# Mutations in a minibinder against a plasmid stabilization protein

The target was a plasmid stabilization protein from Pseudomonadota.

Target sequence: MKPLRLSDEARIELLRETAYYESKREGAGKRFREAVAASFDLIRRFPAGGAPGPASTRRTKVRGFPFTVVYRDESAAVVVFAIAPDRHQPGYWLPRTD

Starting binder sequence: MSLADKIEKIIEEAGLTAKQRVALLELLLKAQRSGGKAIAKAIRKAFAEFYKKLKKKSPEKAAIFKRVVAQ

Structure prediction before any mutation:
């Protein structure tokens, strides 16, 4: 399997949302990270499985949480551009794909 | 060291609470949306703003934060 790499912005989003859930209830941050990790594993196994989007990206829902992983299958790696809240402005992450 | 790496070091070394982490990370994500040449300046302003608030609540955590940011 090719490596999965997070953009700096996606890593910061993951940190922010993990901290957010943990601030609401002990252990919720861990559950969020486990759900995201499961999405990353699915993406690495089936990179063509996500729904297509702009800039040759694909998206995969985070099961159990209102988030979507935005990624692109590139020759050397799968690159994750965002851990996007479902209610966020569509395409706000597009500058990260340049 | 990437910004994300620096943030992780700050969180661990300064012992930020989950609410403090949310506050810092929200400021940094907003700064990143500035784009272009302004990103570095916006990030420095975000660190300075957070430092001021942290110092009022915990001078010891703020000292650690400032040291790690400077690295």
């Amino acid at each position: 399997m090719k490596p999965l790499r997070l953009s700096d912005e996606a890593r910061i989003e993951l940190l922010r949302e993990t901290a957010y859930y943990e601030s609401k209830r002990e252990g919720a941050g861990k559950r969020f990270r486990e759900a995201v990790a499961a999405s990353f594993d699915l993406i690495r196994r089936f990179p063509a499985g996500g729904a297509p989007g702009p800039a040759s990206t694909r998206r995969t829902k985070v099961r159990g949480f209102p988030f979507t992983v935005v990624y692109r299958d590139e020759s050397a790696a799968v690159v994750v551009f965002a851990i996007a809240p479902d209610r966020h402005q569509p395409g706000y992450w597009l500058p990260r794909t340049d | 060291m990437s910004l994300a790496d620096k943030i992780e070091k700050i969180i661990e070394e300064a012992g930020l609470t989950a609410k403090q982490r949310v506050a810092l990370l929200e400021l940094l994500l907003k700064a990143q949306r500035s784009g272009g040449k302004a990103i570095a300046k916006a990030i420095r302003k975000a660190f300075a703003e957070f430092y001021k608030k942290l110092k009022k609540k915990s001078p010891e955590k703020a000292a650690i934060f400032k040291r790690v940011v400077a690295q």

Every structure described here, and every rise, fall or lack of change in binding, was computed rather than measured.

## Ala4→Lys/Ala18→Ile

The Ala4→Lys/Ala18→Ile mutant was predicted to bind the target far worse than the starting design, which remained the current lead. Ala4, in the binder's first helix, had made a backbone hydrogen bond to target Asp8 and rested against target Arg11. Ala18, in the second helix, had lain against target Glu22 and Ser23. The mutant could not be placed reliably on the target. One or both sites may have lacked room for a larger side chain, but the mutations were not tested separately.

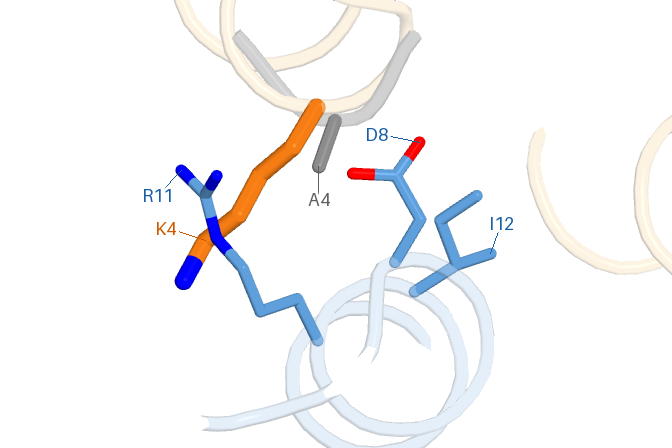
Ala4→Lys overlaid on the earlier design's pose, with the old side chain in gray, the new one in orange, and target Asp8, Arg11 and Ile12 in blue. Each close-up shows one of several predicted models, with close polar atoms joined by dashes; the text goes by what most predictions agree on, which may be fewer bonds.

## Glu26→Trp

Predicted binding by the Glu26→Trp mutant trailed far behind that of the current lead. Glu26, in the binder's second helix, had lain alongside target Arg16 and formed a salt bridge with it. Tryptophan replaced the carboxylate with a bulky, neutral ring system unable to form that ion pair, and no dependable model of the complex emerged.

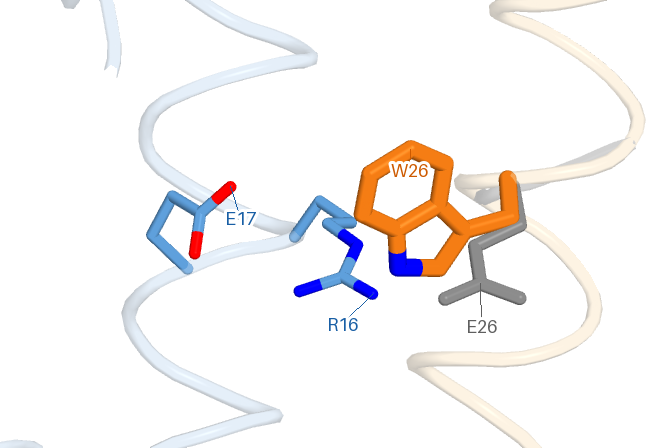
Glu26→Trp overlaid on the earlier design's pose, with target Arg16 and Glu17.

## Glu8→Trp

What Glu8→Trp did to computed binding was to lower it sharply. From the binder's first helix, Glu8 had paired with target Arg11 and made van der Waals contact with target Leu15. The mutant's position on the target was uncertain. An indole might have suited the leucine, but it offered the arginine no opposite charge and may have been too large.

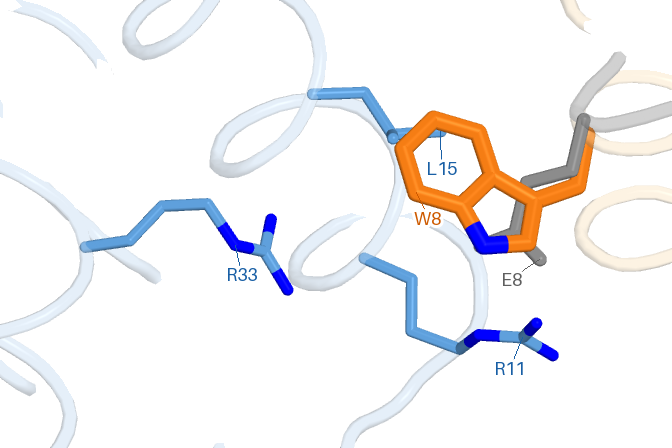
Glu8→Trp superimposed on the earlier design's pose, with target Arg11, Leu15 and Arg33.

## Ser2→Tyr

With Ser2→Tyr, predicted binding came out much weaker than for the current lead. Ser2, just ahead of the binder's first helix, had only grazed target Asp8 and Arg11, and the mutant gave no trustworthy bound arrangement. Such slight contacts did not explain so large a loss.

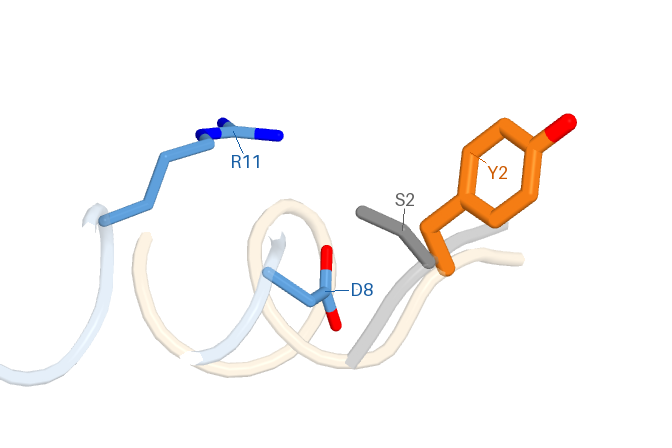
Ser2→Tyr overlaid on the earlier design's pose, with target Asp8 and Arg11.

## Glu26→Ile

The Glu26→Ile mutant was expected to bind far worse than the current lead. It removed the binder's acidic partner for target Arg16, and its binding mode could not be established. Since a compact aliphatic residue and a large aromatic one had both fared badly here, loss of the charge seemed a likelier cause than bulk alone.

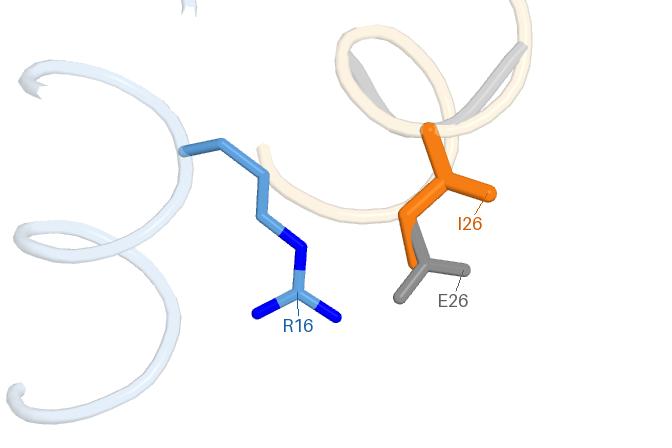
Glu26→Ile superimposed on the earlier design's pose, with target Arg16.

## Gly15→Lys/Arg21→Thr

Modelled binding by the Gly15→Lys/Arg21→Thr mutant far surpassed that of the current lead, and both mutations were carried forward. Binder position 15, in a loop, made no persistent target contact as either glycine or lysine. In the second helix, Arg21 had merely brushed target Ala19 and Glu22, whereas Thr21 settled against Ala19. A short, neutral side chain may have fitted better over the alanine methyl group, although the gain could not be assigned to either mutation alone.

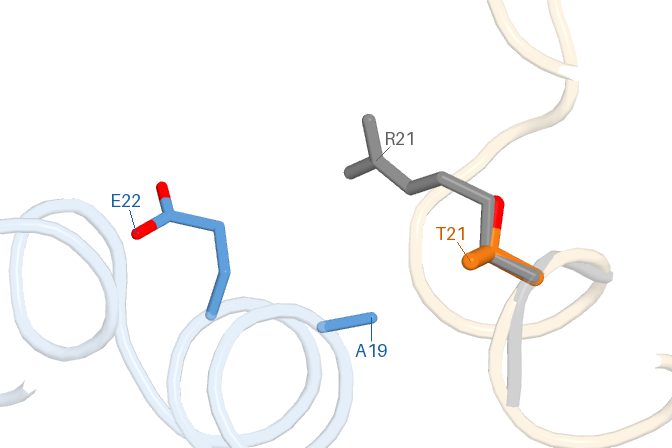
Arg21→Thr, with target Ala19 and Glu22.

## Tyr51→Phe

The effect of Tyr51→Phe was to lower predicted binding relative to the new lead. Neither ring, in the binder's third helix, stayed in contact with the target, so the interface offered no explanation. The tyrosine hydroxyl may have served a role within the binder itself.

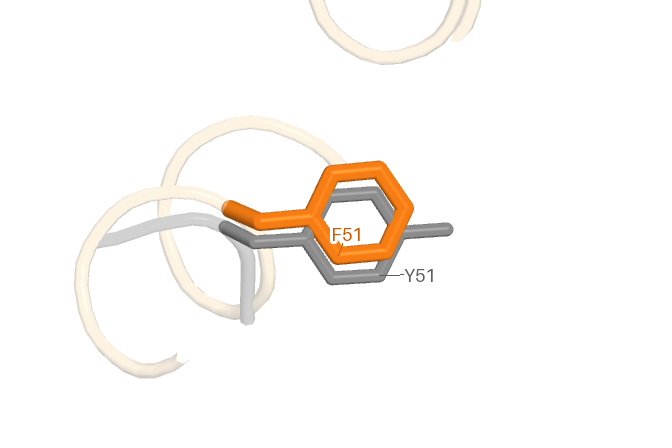
Tyr51→Phe, with no target residue near enough to be drawn.

## Leu27→Ala

With Leu27→Ala, computed binding came out weaker than for the current lead. This position in the binder's second helix had no lasting target contact before or after mutation. Binder Leu25 gained a contact with target Ile12, which did not account for a decline. Shortening the leucine may have loosened the packing between the binder's own helices.

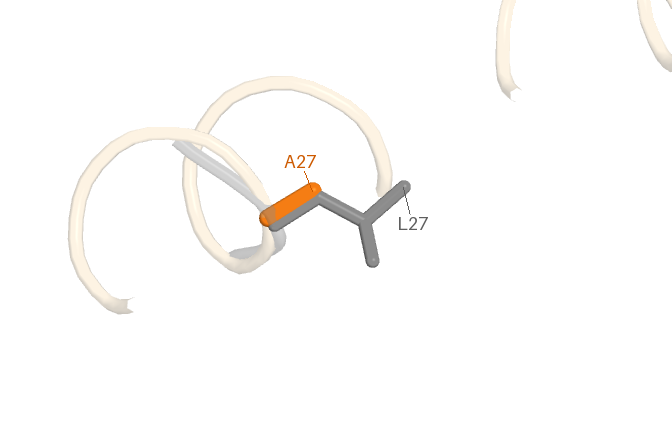
Leu27→Ala, with no target residue within drawing range.

## Val22→Ile

The Val22→Ile mutant was predicted to bind worse than the current lead. Both side chains, projecting from the binder's second helix, met target Ala19 and Tyr20. Elsewhere, binder Leu25 reached target Ile12, but binder Ala4 lost its backbone hydrogen bond to target Asp8, Ala18 parted from target Glu22, and Glu26 lost its salt bridge to target Arg16. These scattered changes suggested that one added carbon had shifted the seating of the whole binder.

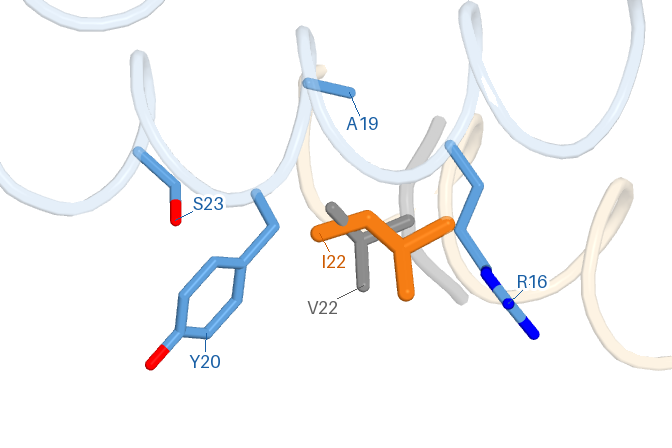
Val22→Ile, with target Arg16, Ala19, Tyr20 and Ser23.

## Leu25→Gly

Predicted binding by the Leu25→Gly mutant fell far short of that of the current lead. Leu25, in the binder's second helix, had nestled against target Leu15 and Arg16, and without it no reliable complex was obtained. Glycine both removed hydrophobic surface and made the backbone more flexible, and either effect could have contributed.

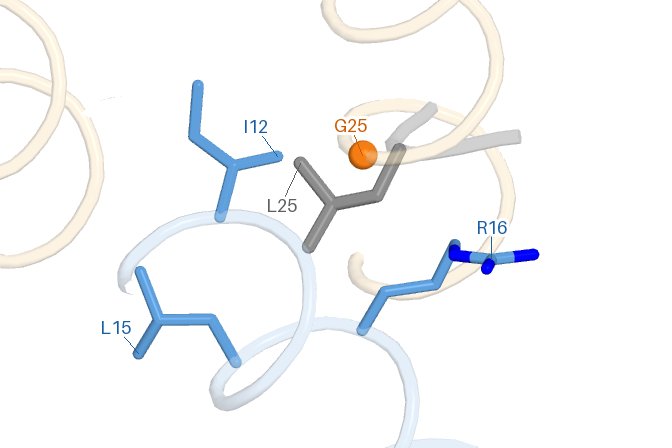
Leu25→Gly, with target Ile12, Leu15 and Arg16.

## Asp5→Trp

What followed from Asp5→Trp was a steep drop in computed binding. Asp5, in the binder's first helix, had formed a salt bridge with target Arg11, and the mutant could not be positioned with any certainty. As at binder position 8, tryptophan had displaced an acidic partner of this arginine, so lost charge, added bulk or both may have been responsible.

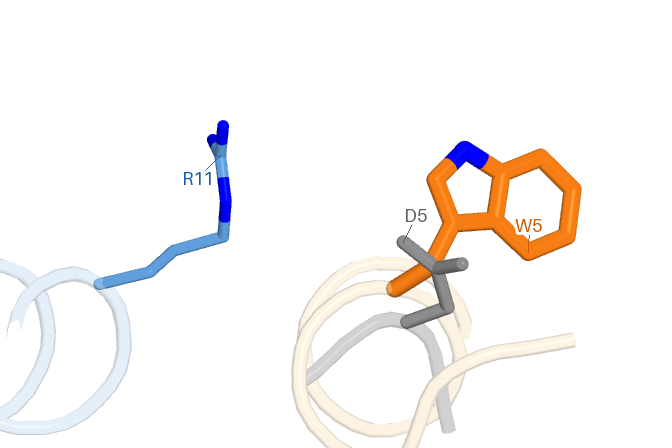
Asp5→Trp, with target Arg11.

## Ile7→Leu

With Ile7→Leu, predicted binding came out stronger than for the current lead, and the mutation was kept. Leucine preserved the contact that isoleucine had made from the binder's first helix to target Ile12, and binder Leu25 now touched Ile12 as well. The change in shape may have improved the hydrophobic fit. The added Leu25 contact was not a sufficient explanation, however, since it had also appeared in mutants that fared worse.

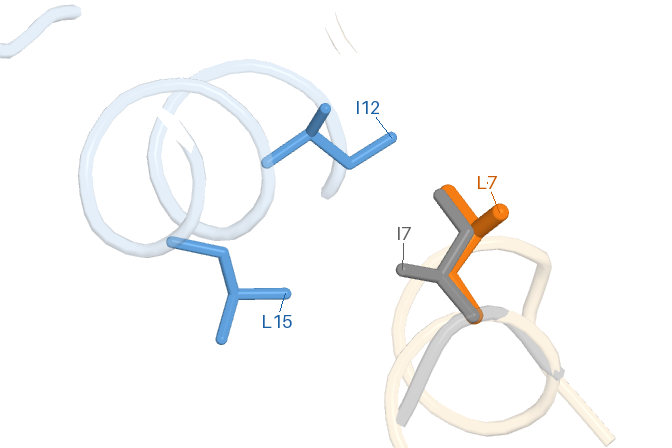
Ile7→Leu, with target Ile12 and Leu15.

## Asp5→Glu/Leu29→Phe

The Asp5→Glu/Leu29→Phe mutant was expected to bind worse than the current lead. Binder Glu5 maintained the salt bridge to target Arg11. In the second helix, Leu29 had spanned target Ile12, Glu13 and Arg16, but Phe29 met only Arg16.

Binder Ala4 gained packing against target Asp8 and Ile12, and binder Ile11 against target Leu15. Meanwhile, binder Ser2 lost a hydrogen bond to target Arg11, and Leu25 and Glu26 lost packing against target Ile12 and Arg16, respectively. A poorly fitting phenyl ring was a plausible cause, but the longer acid could not be excluded.

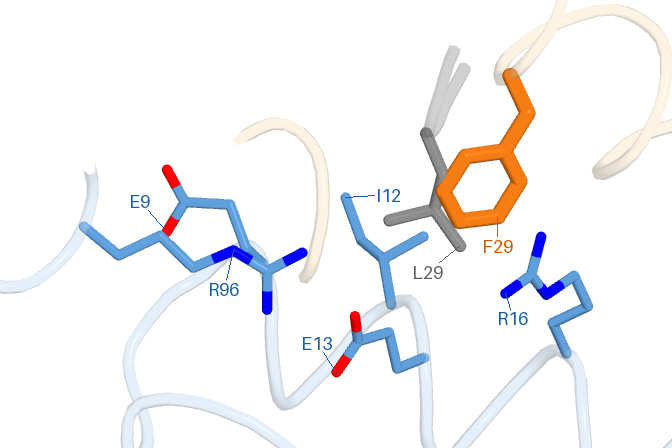
Leu29→Phe, with target Glu9, Ile12, Glu13, Arg16 and Arg96.

## Leu28→Val

Computed binding by the Leu28→Val mutant surpassed that of the current lead, which it replaced. Leu28, in the binder's second helix, had made no sustained target contact, and Val28 only skimmed target Ile12. So light a touch hardly explained the improvement. The smaller side chain may instead have let neighbouring binder residues settle more favorably.

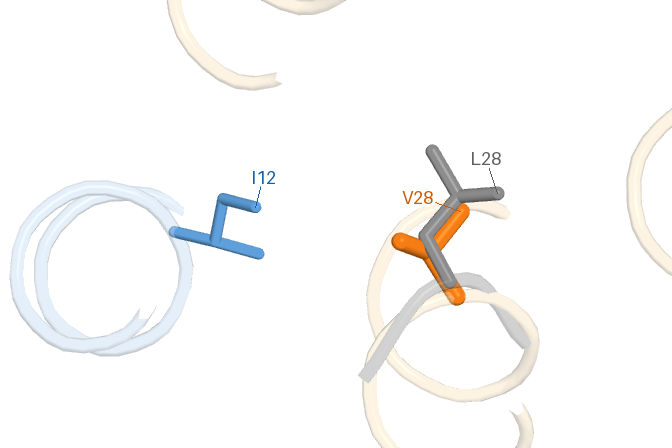
Leu28→Val, with target Ile12.

## Leu29→His

What Leu29→His did to predicted binding was to weaken it. Whereas binder Leu29 had covered target Ile12, Glu13 and Arg16, histidine made only glancing contact with Arg16. Binder Ile11 gained contact with target Leu15, but the backbone hydrogen bond from binder Ala4 to target Asp8 disappeared. Like the phenylalanine model, this suggested that a flat ring followed the surface less well than leucine did.

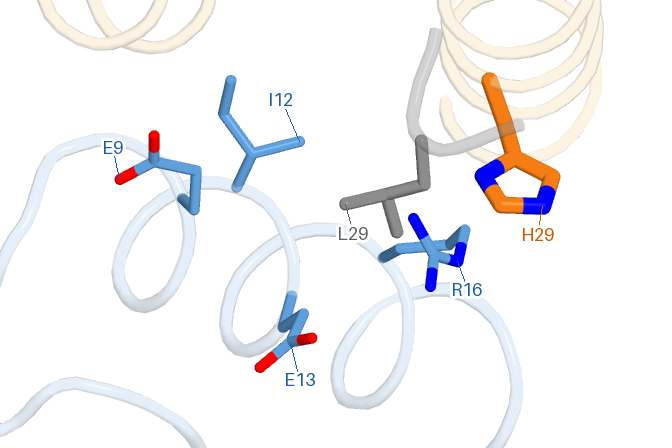
Leu29→His, with target Glu9, Ile12, Glu13 and Arg16.

## Leu7→Val

With Leu7→Val, modelled binding came out about equal to that of the current lead, and Leu7 was retained. The leucine had sat firmly against target Ile12, while the shorter valine only just reached target Ile12 and Leu15. Binder Val28 made fuller contact with Ile12, which may have compensated.

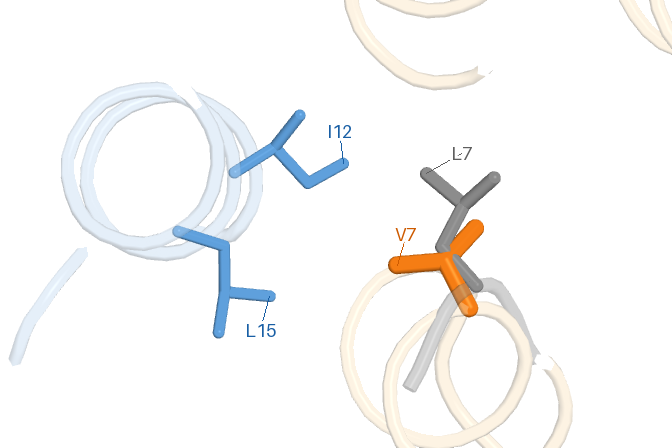
Leu7→Val, with target Ile12 and Leu15.

## Leu7→Phe/Val22→Ala

The Leu7→Phe/Val22→Ala mutant was predicted to bind worse than the current lead. Binder Phe7 still met target Ile12, and binder Ala22 still met target Ala19 and Tyr20, so the contacts did not reveal the cause. Crowding by the ring or reduced burial by the alanine was possible, and neither was tested alone.

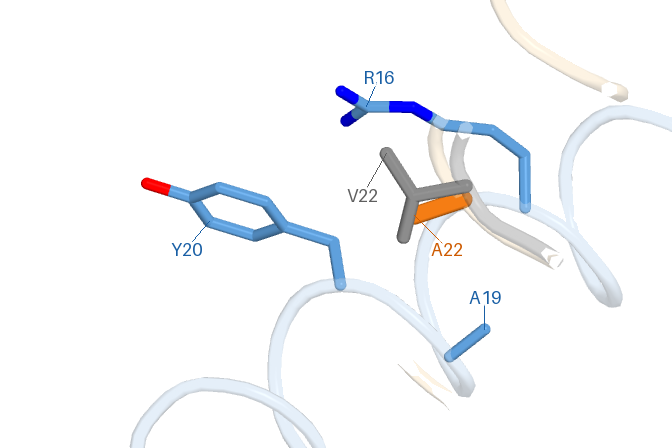
Val22→Ala, with target Arg16, Ala19 and Tyr20.

## Ser2→Arg

Predicted binding by the Ser2→Arg mutant resembled that of the current lead, and the mutation was not adopted. In the lead, binder Ser2 formed a hydrogen bond with target Asp8, whereas arginine lay against that aspartate and formed a salt bridge. The cost of ordering and desolvating a long side chain may have offset the new ion pair. Size alone thus seemed unlikely to explain the tyrosine result, although that had come from an earlier background.

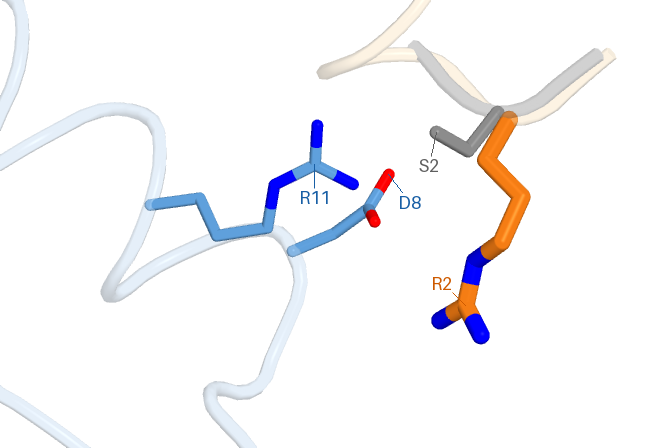
Ser2→Arg, with target Asp8 and Arg11.

## The final design

The best design of the series carried Ile7→Leu/Gly15→Lys/Arg21→Thr/Leu28→Val. It was predicted to bind far better than the starting design, and its interface was modelled with confidence.

Final binder sequence: MSLADKLEKIIEEAKLTAKQTVALLELVLKAQRSGGKAIAKAIRKAFAEFYKKLKKKSPEKAAIFKRVVAQ

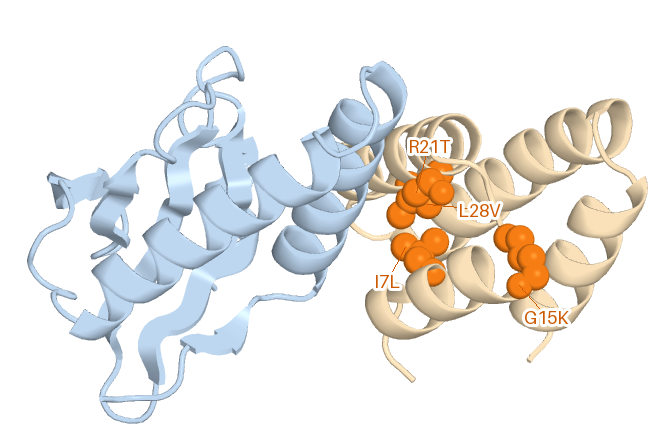
The whole final complex, with the target in pale blue, the binder in pale orange, and the side chains that differ from the start as orange spheres.

## What the target wanted from a binder

The predictions favored a binder whose first two helices presented aliphatic side chains, flanked by acids, to the helical stretch from target Asp8 to Ser23. Binder Asp5 and Glu8 paired with target Arg11, and binder Glu26 with target Arg16. Every hydrophobic replacement tried for these acids brought a large predicted loss.

The favored nonpolar side chains were of moderate size. Binder Leu3, Leu7 and Leu29 gathered around target Ile12, Leu25 covered target Leu15 and Arg16, and Val22 met target Ala19 and Tyr20. Position 7 also tolerated valine. Small binder residues completed the interface, with Ser2 and Ala4 at target Asp8, Ala18 at target Glu22 and Ser23, and Thr21, favored jointly with Lys15, at target Ala19.

The predictions argued against glycine at binder position 25, isoleucine at 22, tyrosine at 2, histidine and possibly other rings at 29, and enlarging 4 and 18 together. They also favored Leu27, Val28 and Tyr51, so binder residues with little or no target contact could not be assumed free to vary.